The target was a histidine phosphatase family protein from Alphaproteobacteria, possibly a single domain of the full protein. Its binding site combined an exposed strand edge with hydrophobic side chains and neighbouring helices rich in charged residues.

Target sequence: MPLLHFITHPEVVIDPSVPVPEWPLSPAGSHRMSLALEQPWMSGLGAVFSSAERKATDATRLIADRFGLLPIIVAELGENDRSATGYLPKAEFEATVNLFFAHPEESVRGWERAVDAQRRIVAAVERILAEAPGDGDIAIVSHGGVGALLLCHLKNVPISRAEDQPGAGGGCVYSFDRKTRALLSGWRLIED

Starting minibinder, 64 residues: MIEEDTEDFKWKRFPGTEDAFIVTFKNKKIIKEITGLKKFGIVIVRNKKAAEKLKKQIEEILKK

Co-folded model of the target and the binder:
């Protein structure tokens, strides 16, 4: 049963003086990826797709090196556009994310609206599913915000932060059937 | 640092390495023959050996 695995990048190097999309994986994030690469669910991959953001392409290159894949960058797999605020301290960021999910038809602090981000990630994933070869699993390396939005869509529930990935460090995955879109799992850590 | 930008493709060095590249294909024939896909024309070339192989593939495609 060929699956799609939606993977969020793990921990990054936070640097307020650098644009957020340019932040690389941290040593901790890279270590978690190394553990994830040994998990049985990784061994069936026939294709890997990545957002264009540095932290995602860092994680994706590790997968590609391990399994001999040619990773494909799809810009529409990017996180909801937060460039209007740039870096926010943790408490302010969390409050803004709460408003983002609570008011999906509004641009909260200039961010991409949640409904627009959901439409974008769903379209990108469906396009990948339509074009990707059908003989293996697909990995998508992307981000927690759009990952939660896609999960709401797959579950056919309203946009809500209830579907956000667990924890604070990213590095989470859920899986669904490539043909039926049926969820096989909710969020779990990539190294479990 | 080797970067190329032609009518058919663009090569940029992958951040933090000398051996890997992000490659943008501008030619739909190259996209289809390299990736097997119609629309997704940006790939990561993970090391020097893969880069040399990809360059040879592109040259062969362009001769046709």
């Amino acid at each position: 049963m060929p699956l799609l695995h939606f993977i969020t990048h793990p921990e990054v190097v936070i640097d307020p003086s650098v644009p957020v999309p340019e932040w690389p994986l941290s040593p901790a994030g890279s270590h978690r990826m190394s553990l994830a690469l040994e998990q049985p669910w990784m061994s069936g991959l026939g294709a890997v797709f990545s957002s264009a953001e540095r932290k995602a392409t860092d994680a994706t290159r590790l997968i590609a090196d391990r399994f001999g894949l040619l990773p494909i960058i799809v810009a529409e797999l990017g996180e909801n556009d937060r460039s209007a605020t740039g870096y926010l301290p943790k408490a302010e960021f969390e409050a803004t994310v709460n408003l983002f999910f609570a008011h999906p038809e509004e641009s909260v602090r200039g961010w991409e609206r949640a409904v627009d981000a959901q439409r974008r990630i769903v379209a990108a994933v469906e396009r990948i599913l339509a074009e990707a070869p059908g003989d293996g699993d697909i990995a998508i390396v992307s981000h927690g915000g759009v990952g939660a939005l896609l999960l709401c869509h797959l579950k056919n529930v309203p946009i809500s932060r209830a579907e956000d990935q667990p924890g604070a460090g990213g590095g989470c995955v859920y899986s669904f059937d490539r043909k039926t879109r049926a969820l096989l799992s909710g969020w779990r850590l990539i190294e479990d | 640092m080797i970067e190329e930008d032609t009518e058919d493709f663009k090569w940029k060095r992958f951040p933090g390495t000398e051996d890997a590249f992000i490659v943008t294909f501008k030619n739909k024939k190259i996209i289809k023959e390299i990736t097997g896909l119609k629309k997704f024309g940006i790939v990561i070339v993970r090391n020097k050996k893969a880069a040399e192989k990809l360059k040879k593939q592109i040259e062969e495609i362009l001769k046709k």

In the starting model, binder Ile42 and Ile44 lay along the strand edge, forming backbone hydrogen bonds with target Ile73 and Pro71. Binder loops reached toward target Arg61 on one side and Glu131 on the other.

All structures and binding outcomes here were computed, not measured. A script chose the substitutions, and each candidate was compared with the current lead, the best design up to that point.

## Candidate 1: K38M

K38M made the modelled interaction much weaker. Binder Lys38, in a loop, had formed a backbone hydrogen bond with target Glu131, whereas the methionine variant could not be placed reliably. Losing the lysine's charge near that glutamate may have mattered, but the backbone contact alone did not explain the result.

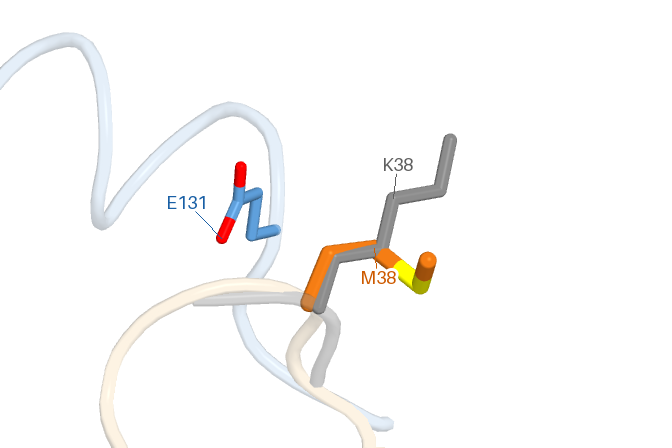
K38M beside target Glu131, with the old side chain in gray, the new one in orange and the target in blue. The close-ups each come from a single predicted structure, whose polar contacts are dashed; only those that persist from model to model count as bonds in the text.

## Candidate 2: I22R

With I22R, the predicted interaction weakened sharply. Ile22, on the binder's third strand, had rested against target Ile73, and with arginine no dependable binding arrangement emerged. A long, charged side chain probably suited this hydrophobic contact poorly.

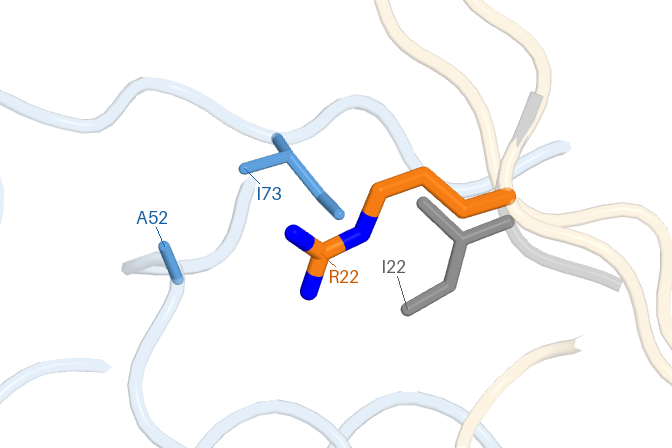
I22R with target Ala52 and Ile73.

## Candidate 3: L37H

The L37H substitution gave a far weaker modelled interaction. The binder's loop residue Leu37 had touched target Phe49, Ile72 and Glu131, but histidine left the binder's position uncertain. Its polar ring was plausibly a poor replacement for leucine on this largely greasy surface.

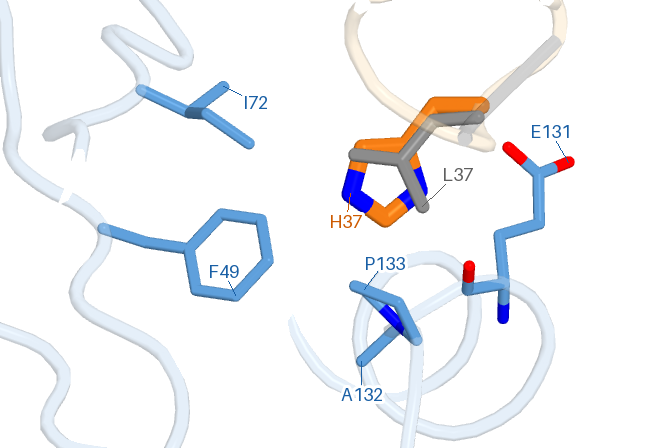
L37H near target Phe49, Ile72 and Glu131.

## Candidate 4: F40R

F40R greatly weakened the computed interaction. From the same binder loop, Phe40 had nestled among target Ile72, Val74, Arg127, Ile128 and Glu131. The variant had no convincing docked arrangement, perhaps because it brought a positive charge among hydrophobic residues and close to target Arg127.

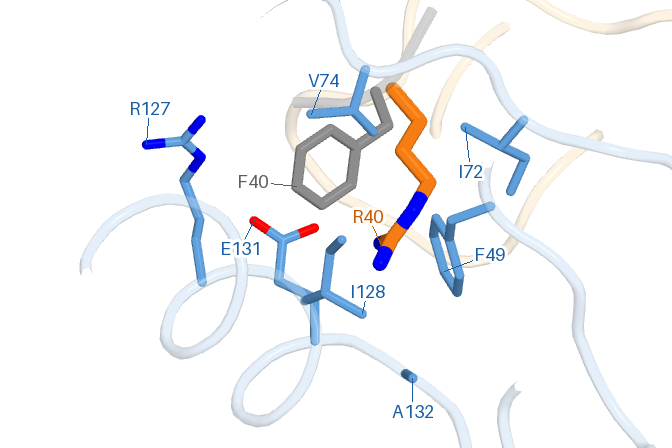
F40R overlaid on the current lead's pose, among target Ile72, Val74, Arg127, Ile128 and Glu131.

## Candidate 5: F40D

The modelled interaction was also much weaker with F40D. Again, no reliable complex was predicted, so no new contacts could be assigned. Since both charges fared badly, the likely common cause was the loss of a large nonpolar ring against target Ile72, Val74 and Ile128. The starting design remained the current lead.

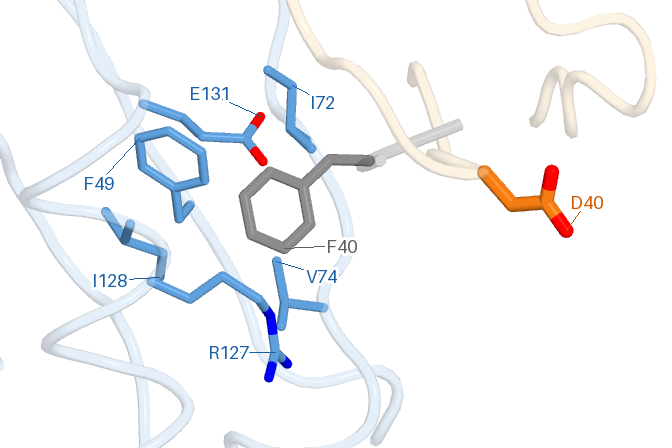
F40D overlaid on the current lead's pose, with target Ile72, Val74, Arg127 and Ile128.

## Candidate 6: F14I

F14I strengthened the modelled interaction and was carried forward. In this binder loop, phenylalanine had lain against target Thr57 and Arg61, while isoleucine met target Arg54 instead. Binder Pro15 gained a backbone hydrogen bond to that arginine, and binder Ile44 gained contact with target Thr60. The smaller side chain may have let the loop settle more comfortably.

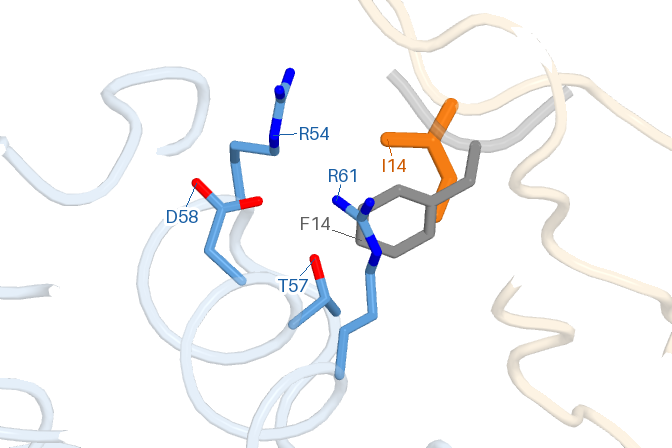
F14I with target Arg54, Thr57 and Arg61.

## Candidate 7: E7K

E7K left the predicted interaction essentially unchanged and was not kept. Neither glutamate nor lysine at this binder loop position made lasting contact with the target, which probably explained why even a charge reversal mattered so little.

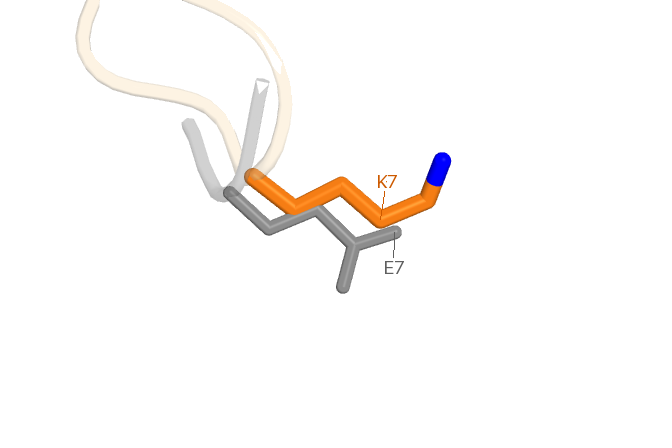
E7K on the binder, with no target residue near enough to be drawn.

## Candidate 8: I34M

After I34M, the modelled interaction became much weaker. Both residues, in the binder's first helix, only grazed target Leu70. Elsewhere, however, binder Ile14, Ile44 and Arg46 lost contact with target Arg54, Thr60 and Ala64, respectively. These scattered losses suggested that Ile34 helped support the shape of the binding face.

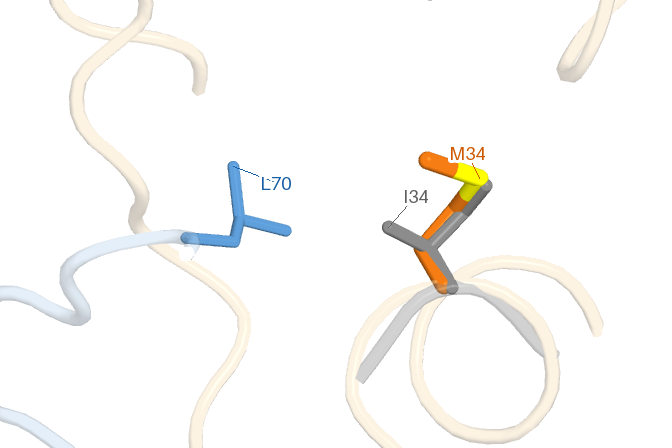
I34M beside target Leu70.

## Candidate 9: L37V

L37V weakened the computed interaction. In the current lead, binder Leu37 reached target Phe49 and Glu131, but valine retained only the glutamate contact. Together with the histidine result, this suggested that the position needed both hydrophobic character and sufficient reach.

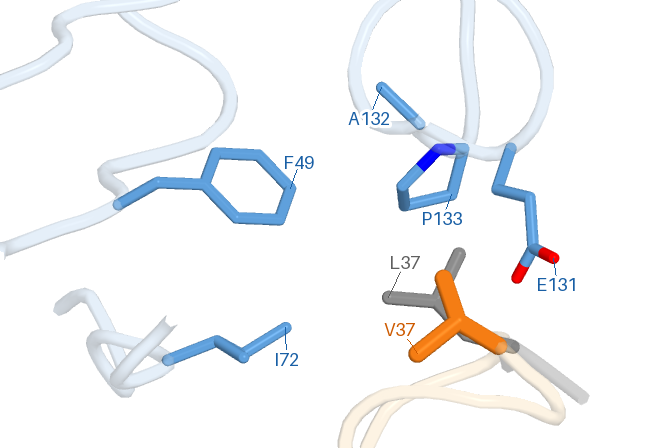
L37V with target Phe49, Ile72 and Glu131.

## Candidate 10: K38G

A much weaker modelled interaction followed K38G. Binder Lys38 had made its backbone hydrogen bond with target Glu131, but the glycine variant yielded no trustworthy placement. Glycine may have loosened the loop, although methionine's similar outcome pointed to some further role for lysine, possibly its charge.

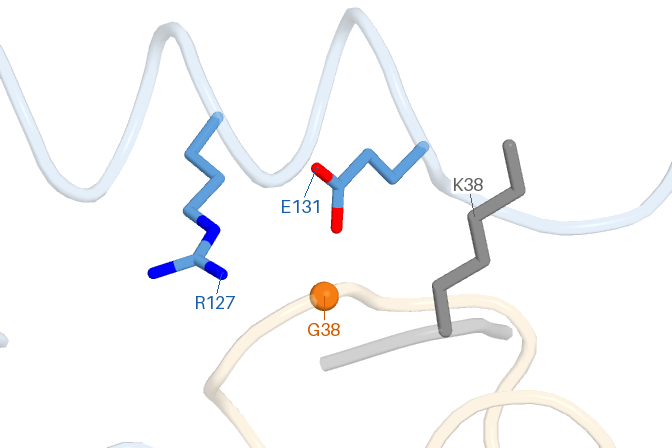
K38G near target Arg127 and Glu131.

## Candidate 11: I44L

I44L made the modelled interaction much stronger, and this candidate became the current lead. On the binder's fourth strand, leucine touched the same target residues as isoleucine (Thr57, Thr60, Arg61, Pro71 and Ile73) and kept the backbone hydrogen bond to Pro71.

The differences lay elsewhere. Target Arg61 gained a salt bridge with binder Asp19, plus packing and a backbone hydrogen bond with binder Arg46, while binder Ile14 lost contact with target Arg54. Leucine branches farther from the backbone than isoleucine, which may have seated the neighbouring loops better.

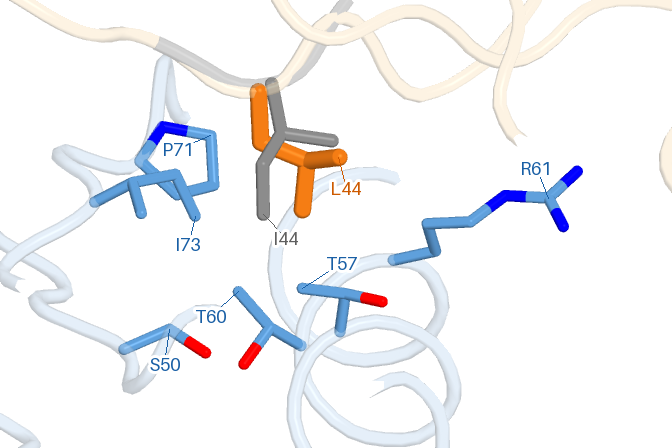
I44L among target Thr57, Thr60, Arg61, Pro71 and Ile73.

## Candidate 12: A20Q

The predicted interaction grew weaker with A20Q. Both alanine and glutamine in this binder loop touched target Arg61, but that arginine lost its salt bridge to binder Asp19 and its backbone hydrogen bond with binder Arg46. Binder Phe40 also lost contact with target Phe49, and a new contact between binder Thr35 and target Ile72 did not compensate. The larger side chain probably crowded the arrangement around Arg61.

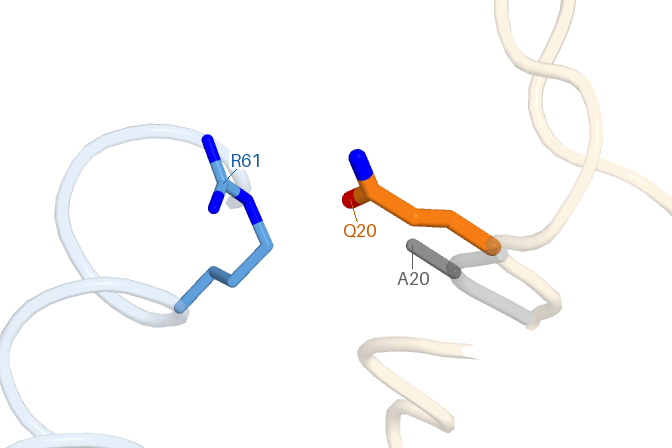
A20Q beside target Arg61.

## Candidate 13: R46S

R46S produced a stronger modelled interaction and joined the current lead. In the loop after the binder's fourth strand, arginine had touched target Arg61, Ala64 and Asp65, forming a salt bridge with the last. Serine kept the packing and backbone hydrogen bond with Arg61 and hydrogen-bonded to Asp65. Binder Ile14 regained target Arg54, while binder Asp19 lost its salt bridge to target Arg61. A compact polar residue apparently fitted well enough to outweigh the lost ion pairs.

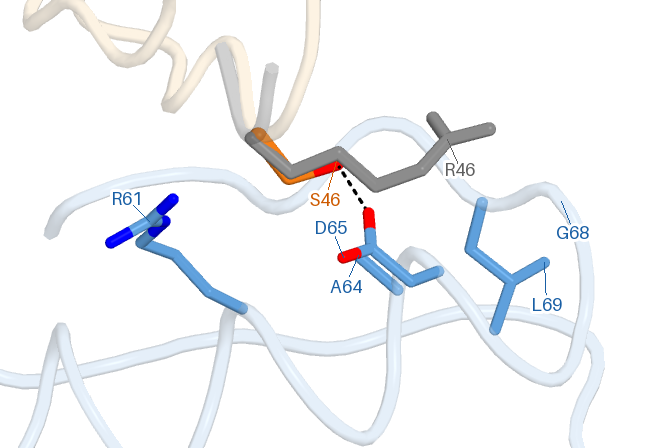
R46S with target Arg61, Ala64 and Asp65.

## Candidate 14: K39S

With K39S, the computed interaction stayed about as strong, so lysine was retained. The binder's loop residue Lys39 had leaned on target Glu131 and formed a backbone hydrogen bond with it. Serine kept that bond and exchanged the packing for another hydrogen bond to Glu131 and a backbone one to target Arg127. The gains and losses seemed to cancel.

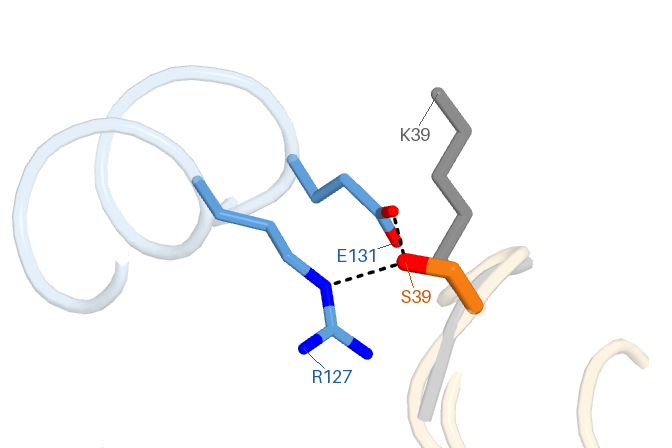
K39S near target Arg127 and Glu131.

## Candidate 15: S46N

S46N weakened the modelled interaction and was set aside. Asparagine still touched target Arg61 and hydrogen-bonded to it and to Asp65, but serine's backbone hydrogen bond with Arg61 was gone. Binder Leu44 also lost contact with target Thr60. The bulkier amide may have nudged the loop and adjoining strand out of place.

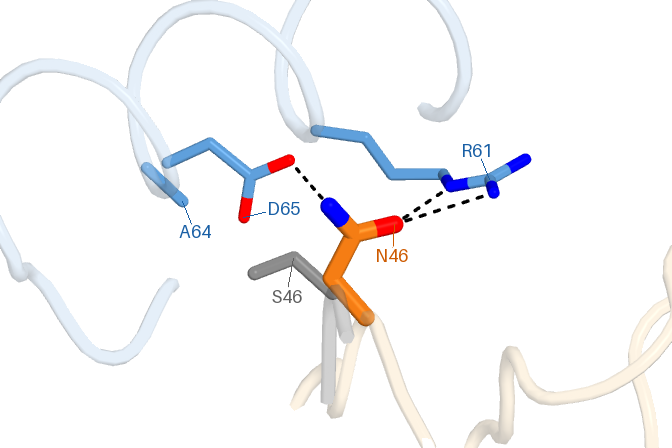
S46N with target Arg61, Ala64 and Asp65.

## The final design and the target's preferences

The best design overall was candidate 13, carrying F14I, I44L and R46S. Its interface was confidently predicted, and its modelled interaction was much stronger than that of the starting design.

Final sequence: MIEEDTEDFKWKRIPGTEDAFIVTFKNKKIIKEITGLKKFGIVLVSNKKAAEKLKKQIEEILKK

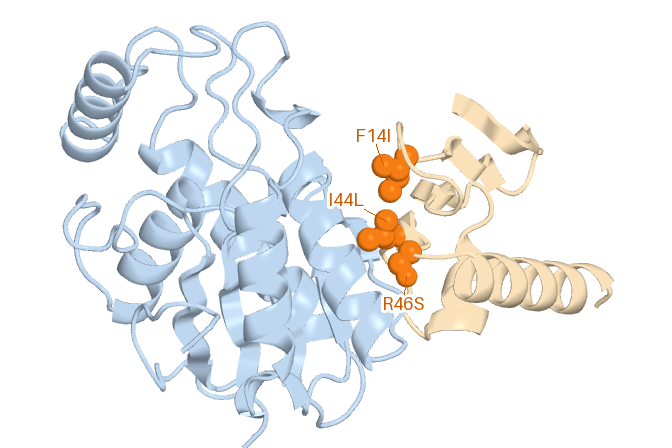
The final complex, with the target in pale blue, the binder in pale orange and the side chains that differ from the start as orange spheres.

The predictions favored a binder strand paired with target Pro71 and Ile73 through the backbone at positions 44 and 42, surrounded by hydrophobic side chains. On the binder, these were leucine at 44, isoleucine at 22, a leucine at 37 long enough to reach target Phe49, and phenylalanine at 40 against target Ile72, Val74 and Ile128. Beside target Glu131, lysine was preferred at binder position 38.

Along the target helix bearing Arg54, Arg61 and Asp65, the models favored the smaller binder residues tested: isoleucine at 14, alanine at 20 and a hydrogen-bonding serine at 46. The substitutions at binder positions 7 and 39 made little difference. The predictions argued against arginine at 22, either charge at 40, a polar or shorter residue at 37, methionine or glycine at 38, extra bulk at 20 or 46, and methionine at 34, even though that position scarcely met the target.